Side-chain changes in a minibinder against a DUF2249 protein

The target was the DUF2249 domain-containing protein from Fervidicoccus fontis.

Target sequence: MSSSSCKEKEIVIEDVSKCTEHPFTLLIEKMECANENGEIFAVTVPSGTVPFNLLLDYANKYNVLIDVKPENDKIKYIIIPKKRSNKF

Starting binder sequence: NLSAIERKFFAIQEEAKKLAKSGKSKPEIEQYINEELEKLGEDLPEDTREEYIDMFKDNLLSLVELIREQQ

In silico complex, binder last:
Amino acid sequence: MSSSSCKEKEIVIEDVSKCTEHPFTLLIEKMECANENGEIFAVTVPSGTVPFNLLLDYANKYNVLIDVKPENDKIKYIIIPKKRSNKF
Amino acid sequence: NLSAIERKFFAIQEEAKKLAKSGKSKPEIEQYINEELEKLGEDLPEDTREEYIDMFKDNLLSLVELIREQQ
């Protein structure tokens, strides 16, 4: 695991050109975190960064729900574990 | 920018969530989702259409259920 961690619950990427890691890779990492830890994560990226069909494929693979919230030039992806951790 | 197909998926999701928040019944919301996804499926490549529609529908119905539980 190359120093990425599950401690950051919300990530905002404003400029893809300045990222050393593709934002979709970060989204997948947070899907894995959500599934493993039973925790909710949010990743906000510029519109058009994440192919929708791949989003669905990986959400199904990692057993998470994706709530999509368009915010002007960006999209906020809320990642919700299916196996939870249902909160009380 | 989002593709035309992605915009349609997001519009369906937004409306379904609004219906859930307004107190519409689960059958009414599911009927809306089914009708809109059938229209959208006409625009997808046939060899992948049902798989992505099923994945999206399952995700959206689960989100609707979460919203209804919070009301």

All structures and outcomes below were computational predictions, and none was measured.

Trial 1 changed F to V at binder position 9, in helix 1, and gave a better predicted binder. Valine kept the contact with target F52, and binder N59 now rested against target L56. A smaller side chain may have let the helices settle more closely. This design became the reference, the best so far and the basis for further changes.

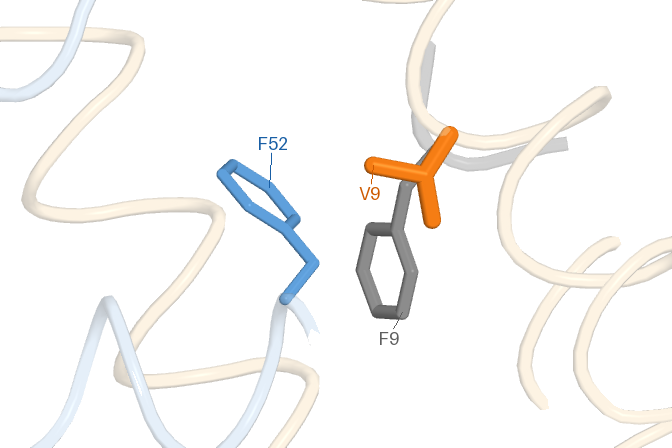
F to V at position 9 beside target F52, with the old side chain gray, the new one orange and target residues blue. These views use one predicted model apiece and draw its polar contacts as dashes; a bond that most other predictions lack is treated as absent in the text.

Trial 2 changed F to R at position 10, which was predicted to be very harmful. Phenylalanine had lain against target F52, V68, P70 and I75, whereas arginine only grazed I75. This nonpolar patch probably suited a ring better than a charge. The reference was kept.

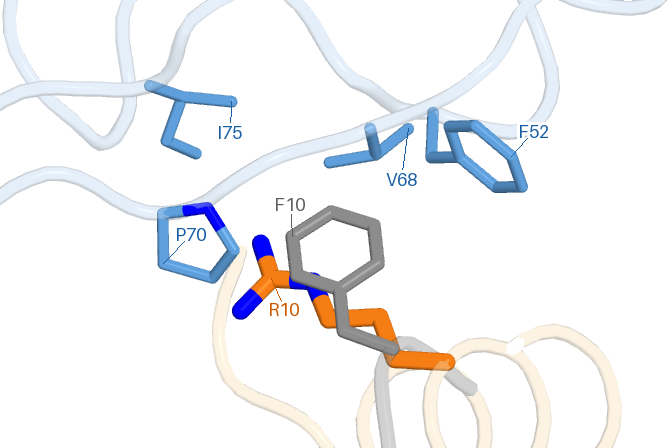
F to R at position 10, with target F52, V68, P70 and I75.

In trial 3, N to F at position 59, in helix 3, made binding much less likely, by the model. Asparagine had touched target L56 and hydrogen-bonded to the backbone of target I66. The variant could not be placed reliably, perhaps because a bulky ring cannot supply that bond, and was dropped.

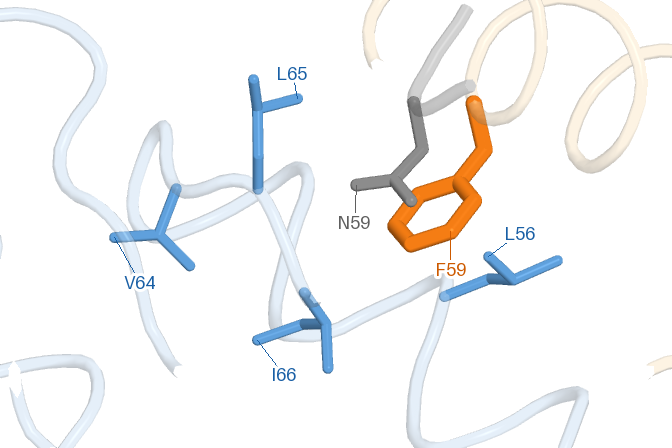
N to F at position 59, with target L56, V64, L65 and I66.

Trial 4 combined V to H at position 9, D to N at 58 and S to G at 62, and was predicted to bind more tightly. Histidine stayed against target F52, while N58 and G62 only brushed target L65. The binder shifted: its E6 traded a hydrogen bond to the backbone of target F52 for one to target Y77, and its F10 left target F52 and I75. No change could be credited alone, and all three entered the reference.

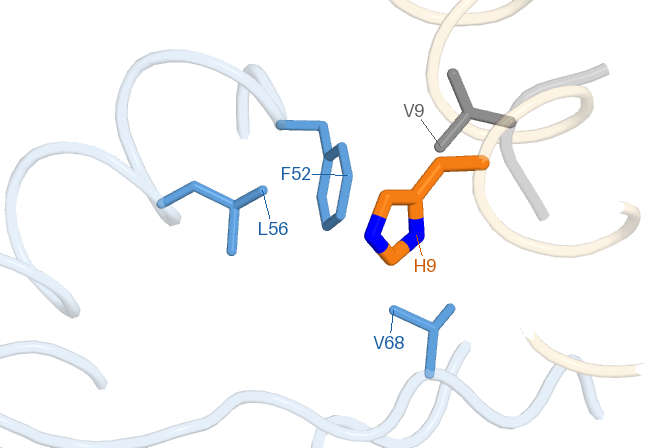
V to H at position 9, with target F52, L56 and V68.

Trial 5 paired E to R at position 6 with L to K at 66, giving a far poorer predicted binder that was discarded. No dependable pose emerged. Glutamate had bonded to target Y77 and leucine had covered target L65 and I80, so either new positive charge could have been at fault.

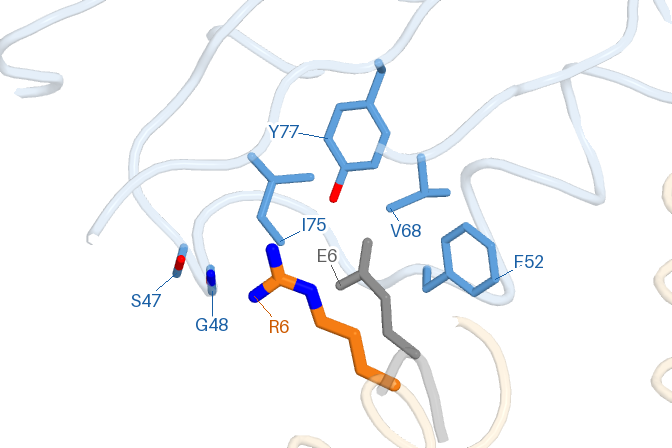
E to R at position 6, laid onto the reference pose, with target S47, G48, F52, V68, I75 and Y77.

Trial 6 changed E to M at position 6 and Q to T at 13, and was predicted to bind more weakly. Methionine gave up target F52 and Y77 for a glancing contact with I75. Threonine, probably too short, lost the hydrogen bonds that glutamine had made to target D67 and the V68 backbone. Neither change was retained.

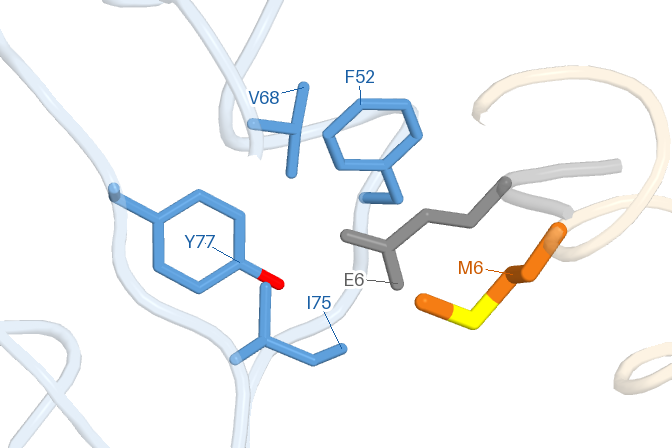
E to M at position 6, with target F52, V68, I75 and Y77.

Trial 7 introduced N to H at position 59, G to P at 62 and L to F at 66, a set predicted to be very harmful. Histidine preserved the bond to the target I66 backbone, proline met target L65, and phenylalanine reached target I80 and S85. However, the binder moved and its E6 lost target Y77. Proline may have distorted helix 3, although its effect was not isolated. The reference stood.

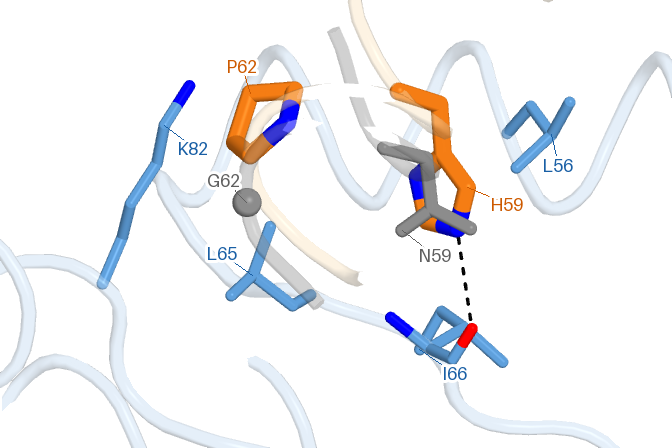
N to H at position 59 and G to P at 62, with target L56, L65, I66 and K82.

In trial 8, L to V at position 2 and L to I at 66 were together predicted to be harmless. The binder's N-terminal loop exchanged target P51 for I75, and isoleucine covered target L65 and I80 as leucine had. These similar nonpolar side chains brought no clear gain and were not adopted.

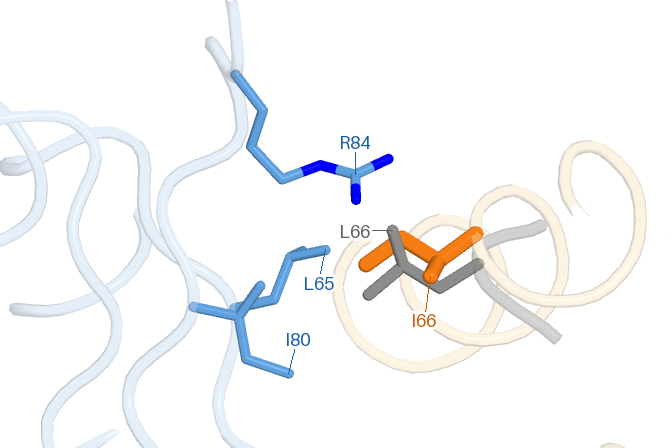
L to I at position 66, with target L65, I80 and R84.

Trial 9 changed L to I at position 2, E to R at 6 and K to E at 17. The variant was much less likely to bind, by the model, and was set aside without a reliable pose. Arginine at 6 was shared with trial 5, but glutamate at 17 was also suspect, since it replaced a salt bridge to target D67 with a potentially repelling charge.

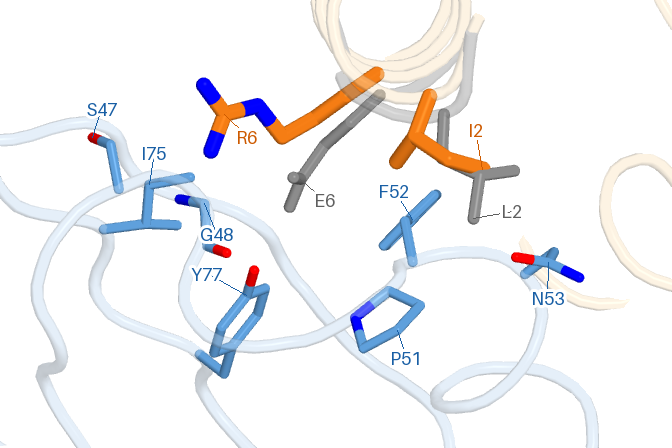
E to R at position 6 and L to I at 2, laid onto the reference pose, with target S47, G48, P51, F52, N53, I75 and Y77.

Trial 10 made the changes R to E at position 7 and I to V at 67, which were predicted to be helpful. Neither position touched the target consistently before or after, so contacts did not explain the gain. Both changes joined the reference.

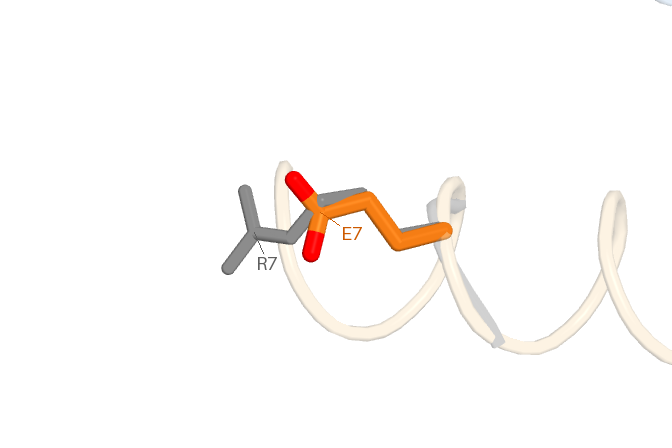
R to E at position 7, with no target residue near enough to draw.

Trial 11 combined E to I at position 6, Q to L at 13 and Y to S at 52, and was predicted to bind far more weakly. Isoleucine lay against target F52, V68 and I75 but could not bond to Y77. Leucine lost the hydrogen bonds to target D67 and V68, and serine scarcely reached target N53, where tyrosine had rested. New nonpolar contacts apparently did not offset these losses, and the variant was dropped.

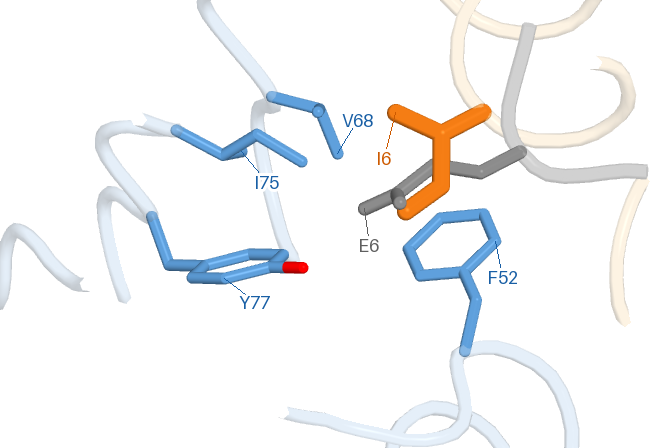
E to I at position 6, with target F52, V68, I75 and Y77.

With N to E at position 58 and L to Y at 63, trial 12 produced a much poorer predicted binder. Glutamate gained a salt bridge to target K82, but tyrosine touched only target D67, where leucine had also covered L65 and I66. The bridge from binder K17 to target D67 disappeared too. The larger ring may have fitted badly against this strand, and the reference was kept.

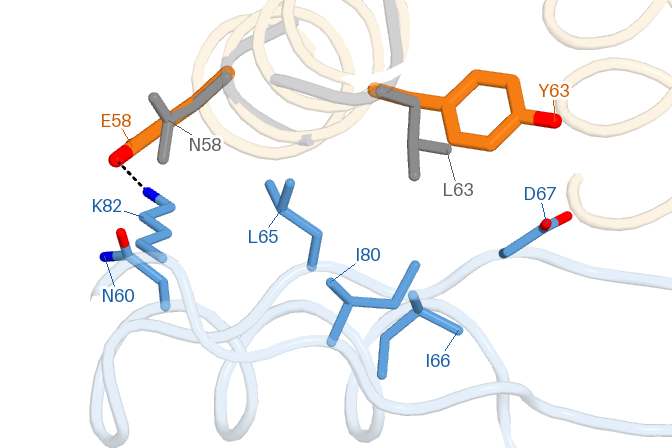
L to Y at position 63 and N to E at 58, with target N60, L65, I66, D67, I80 and K82.

Trial 13 changed L to F at position 2, I to V at 5 and L to V at 66, leaving predicted binding about the same. Phenylalanine picked up target P70 and I75, position 5 stayed clear of the target, and V66 loosened the contact with target L65 and I80. The effects may have been small or may have cancelled, and none of the changes was kept.

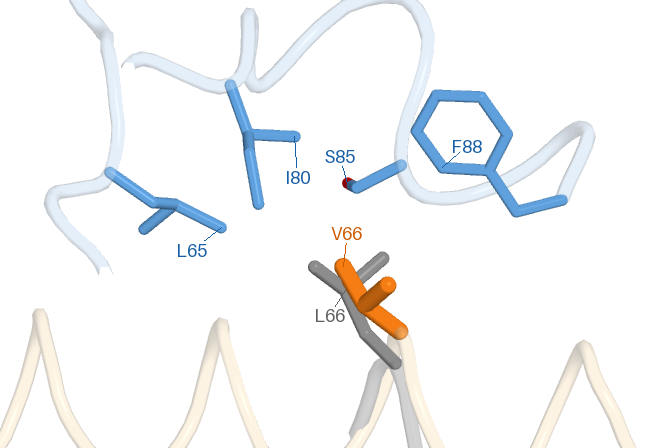
L to V at position 66, with target L65, I80, S85 and F88.

Trial 14 brought together F to L at position 10, K to Y at 17 and N to S at 59, and was predicted to be very harmful. Leucine kept target P70 and added V68. Tyrosine replaced the salt bridge to target D67 with a hydrogen bond, while serine still bonded to the target I66 backbone but no longer nestled against L56 and I66. Lost charge pairing and looser packing were both plausible causes. The reference remained.

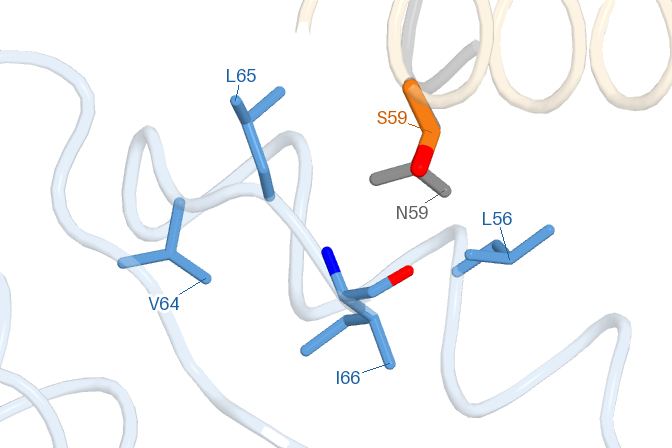
N to S at position 59, with target L56, V64, L65 and I66.

In trial 15, N to Q at position 59 and L to M at 66 were predicted to be neutral. Glutamine kept the bond to the target I66 backbone and added bonds to target N60 and the V64 backbone, while methionine held target I80 but lost L65. An amide seemed to suit position 59, but the extra bonds gave no net gain and the pair was not adopted.

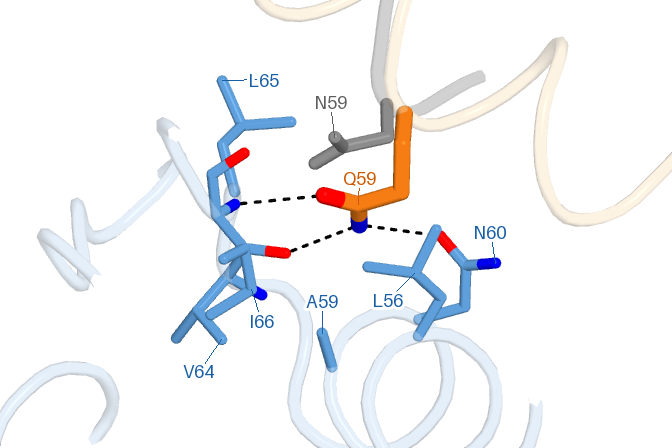
N to Q at position 59, with target L56, A59, N60, V64, L65 and I66.

Trial 16 changed E to A at position 6 and M to L at 55, and was about as likely to bind as the reference, by the model. Alanine still touched target F52, and leucine added target N60 to methionine's contact with D57. The lost bond to target Y77 therefore appeared dispensable, at least alongside L55. The reference was unchanged.

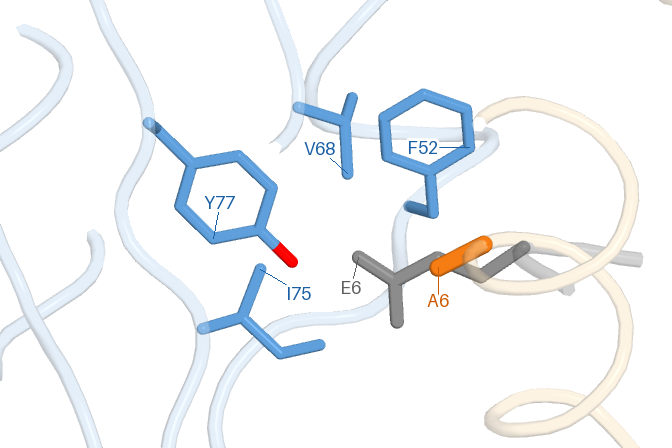
E to A at position 6, with target F52, V68, I75 and Y77.

Trial 17 changed E to V at position 6, Q to I at 13 and Y to L at 52, giving a far poorer predicted binder. It had no trustworthy pose and was discarded. As in trial 11, nonpolar side chains had replaced the partners of target Y77 and D67. Given the tolerance of alanine at 6, the loss of binder Q13 or Y52 may have mattered more.

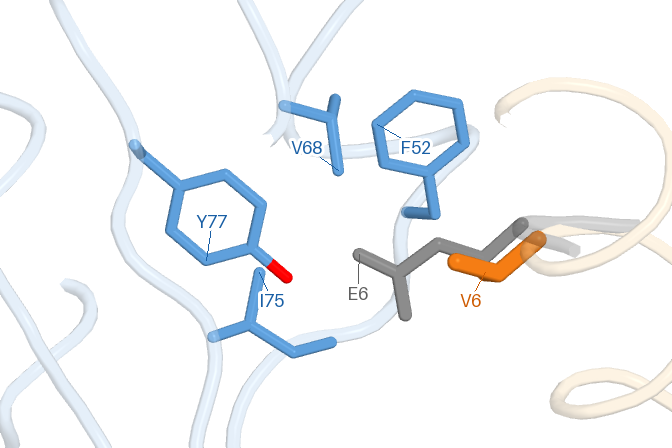
E to V at position 6, laid onto the reference pose, with target F52, V68, I75 and Y77.

Trial 18 paired E to K at position 51 with M to I at 55, and was predicted to bind more tightly. Glutamate had made no lasting contact, whereas lysine formed a salt bridge with target D57. Isoleucine extended the contact at 55 from target D57 to L56 and N60, and binder H9 also reached target L56. Complementary charge and closer packing may both have contributed, and this design became the reference.

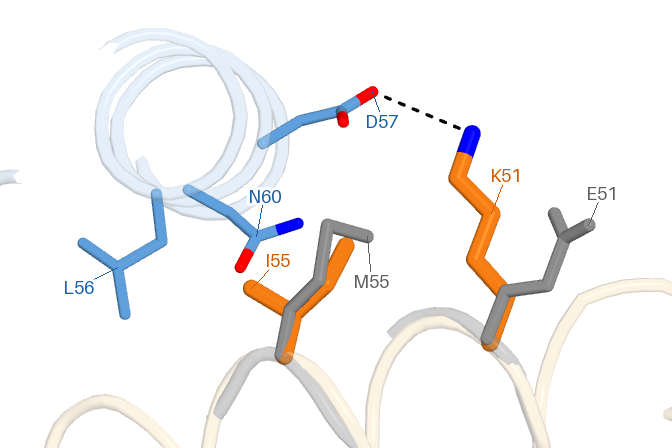
M to I at position 55 and E to K at 51, with target L56, D57 and N60.

Trial 19 changed Q to N at position 13 and E to P at 14, which made binding much less likely, by the model. The shorter asparagine still bonded to target D67 but lost V68. Proline removed a negative charge near target D67, yet probably disrupted helix 1. Neither change was kept.

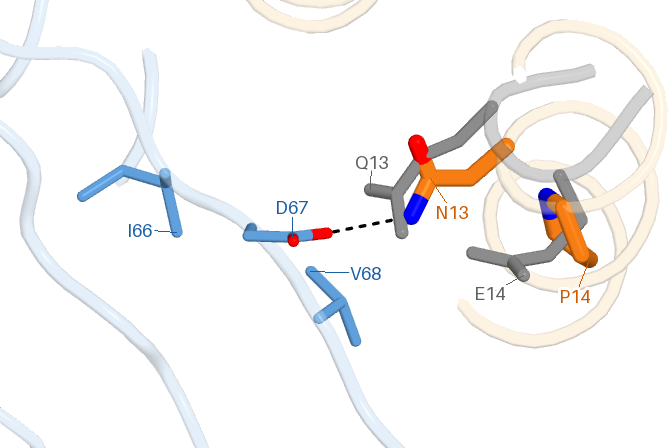
Q to N at position 13 and E to P at 14, with target I66, D67 and V68.

The best design overall came from trial 18 and carried the changes of trials 4 and 10 as well. It was a far better predicted binder than the starting design, with a confidently modelled interface.

Final binder sequence: NLSAIEEKHFAIQEEAKKLAKSGKSKPEIEQYINEELEKLGEDLPEDTREKYIDIFKNNLLGLVELVREQQ

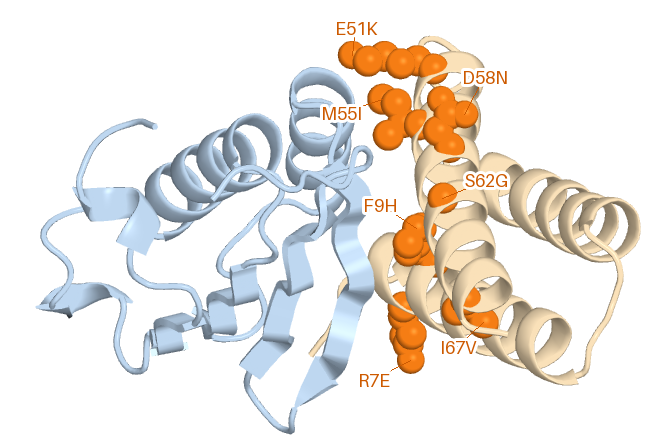
The final complex, with the target pale blue, the binder pale orange and side chains that differ from the start as orange spheres.

The predictions favored nonpolar cover of the target's helix and strands, combined with well-placed polar groups. On the binder, this meant F10 against target V68 and P70, H9 and F56 against target F52 and L56, I55 against target L56, and L63 against target L65 and I66. Position 66 accepted aliphatic side chains or methionine beside target I80. The favored polar groups were an amide at 59 for the target I66 backbone, glutamine at 13 for target D67 and the V68 backbone, and lysines at 17 and 51 for target D57's and D67's negative charges, K17 pairing with D67 and K51 with D57.

The predictions argued against arginine at binder position 10 and phenylalanine at 59, each tested alone. Evidence from combined changes, which was less certain, also weighed against replacing Q13, K17 or Y52, arginine or larger nonpolar side chains at 6, tyrosine at 63, lysine or phenylalanine at 66, and proline within either contacting helix.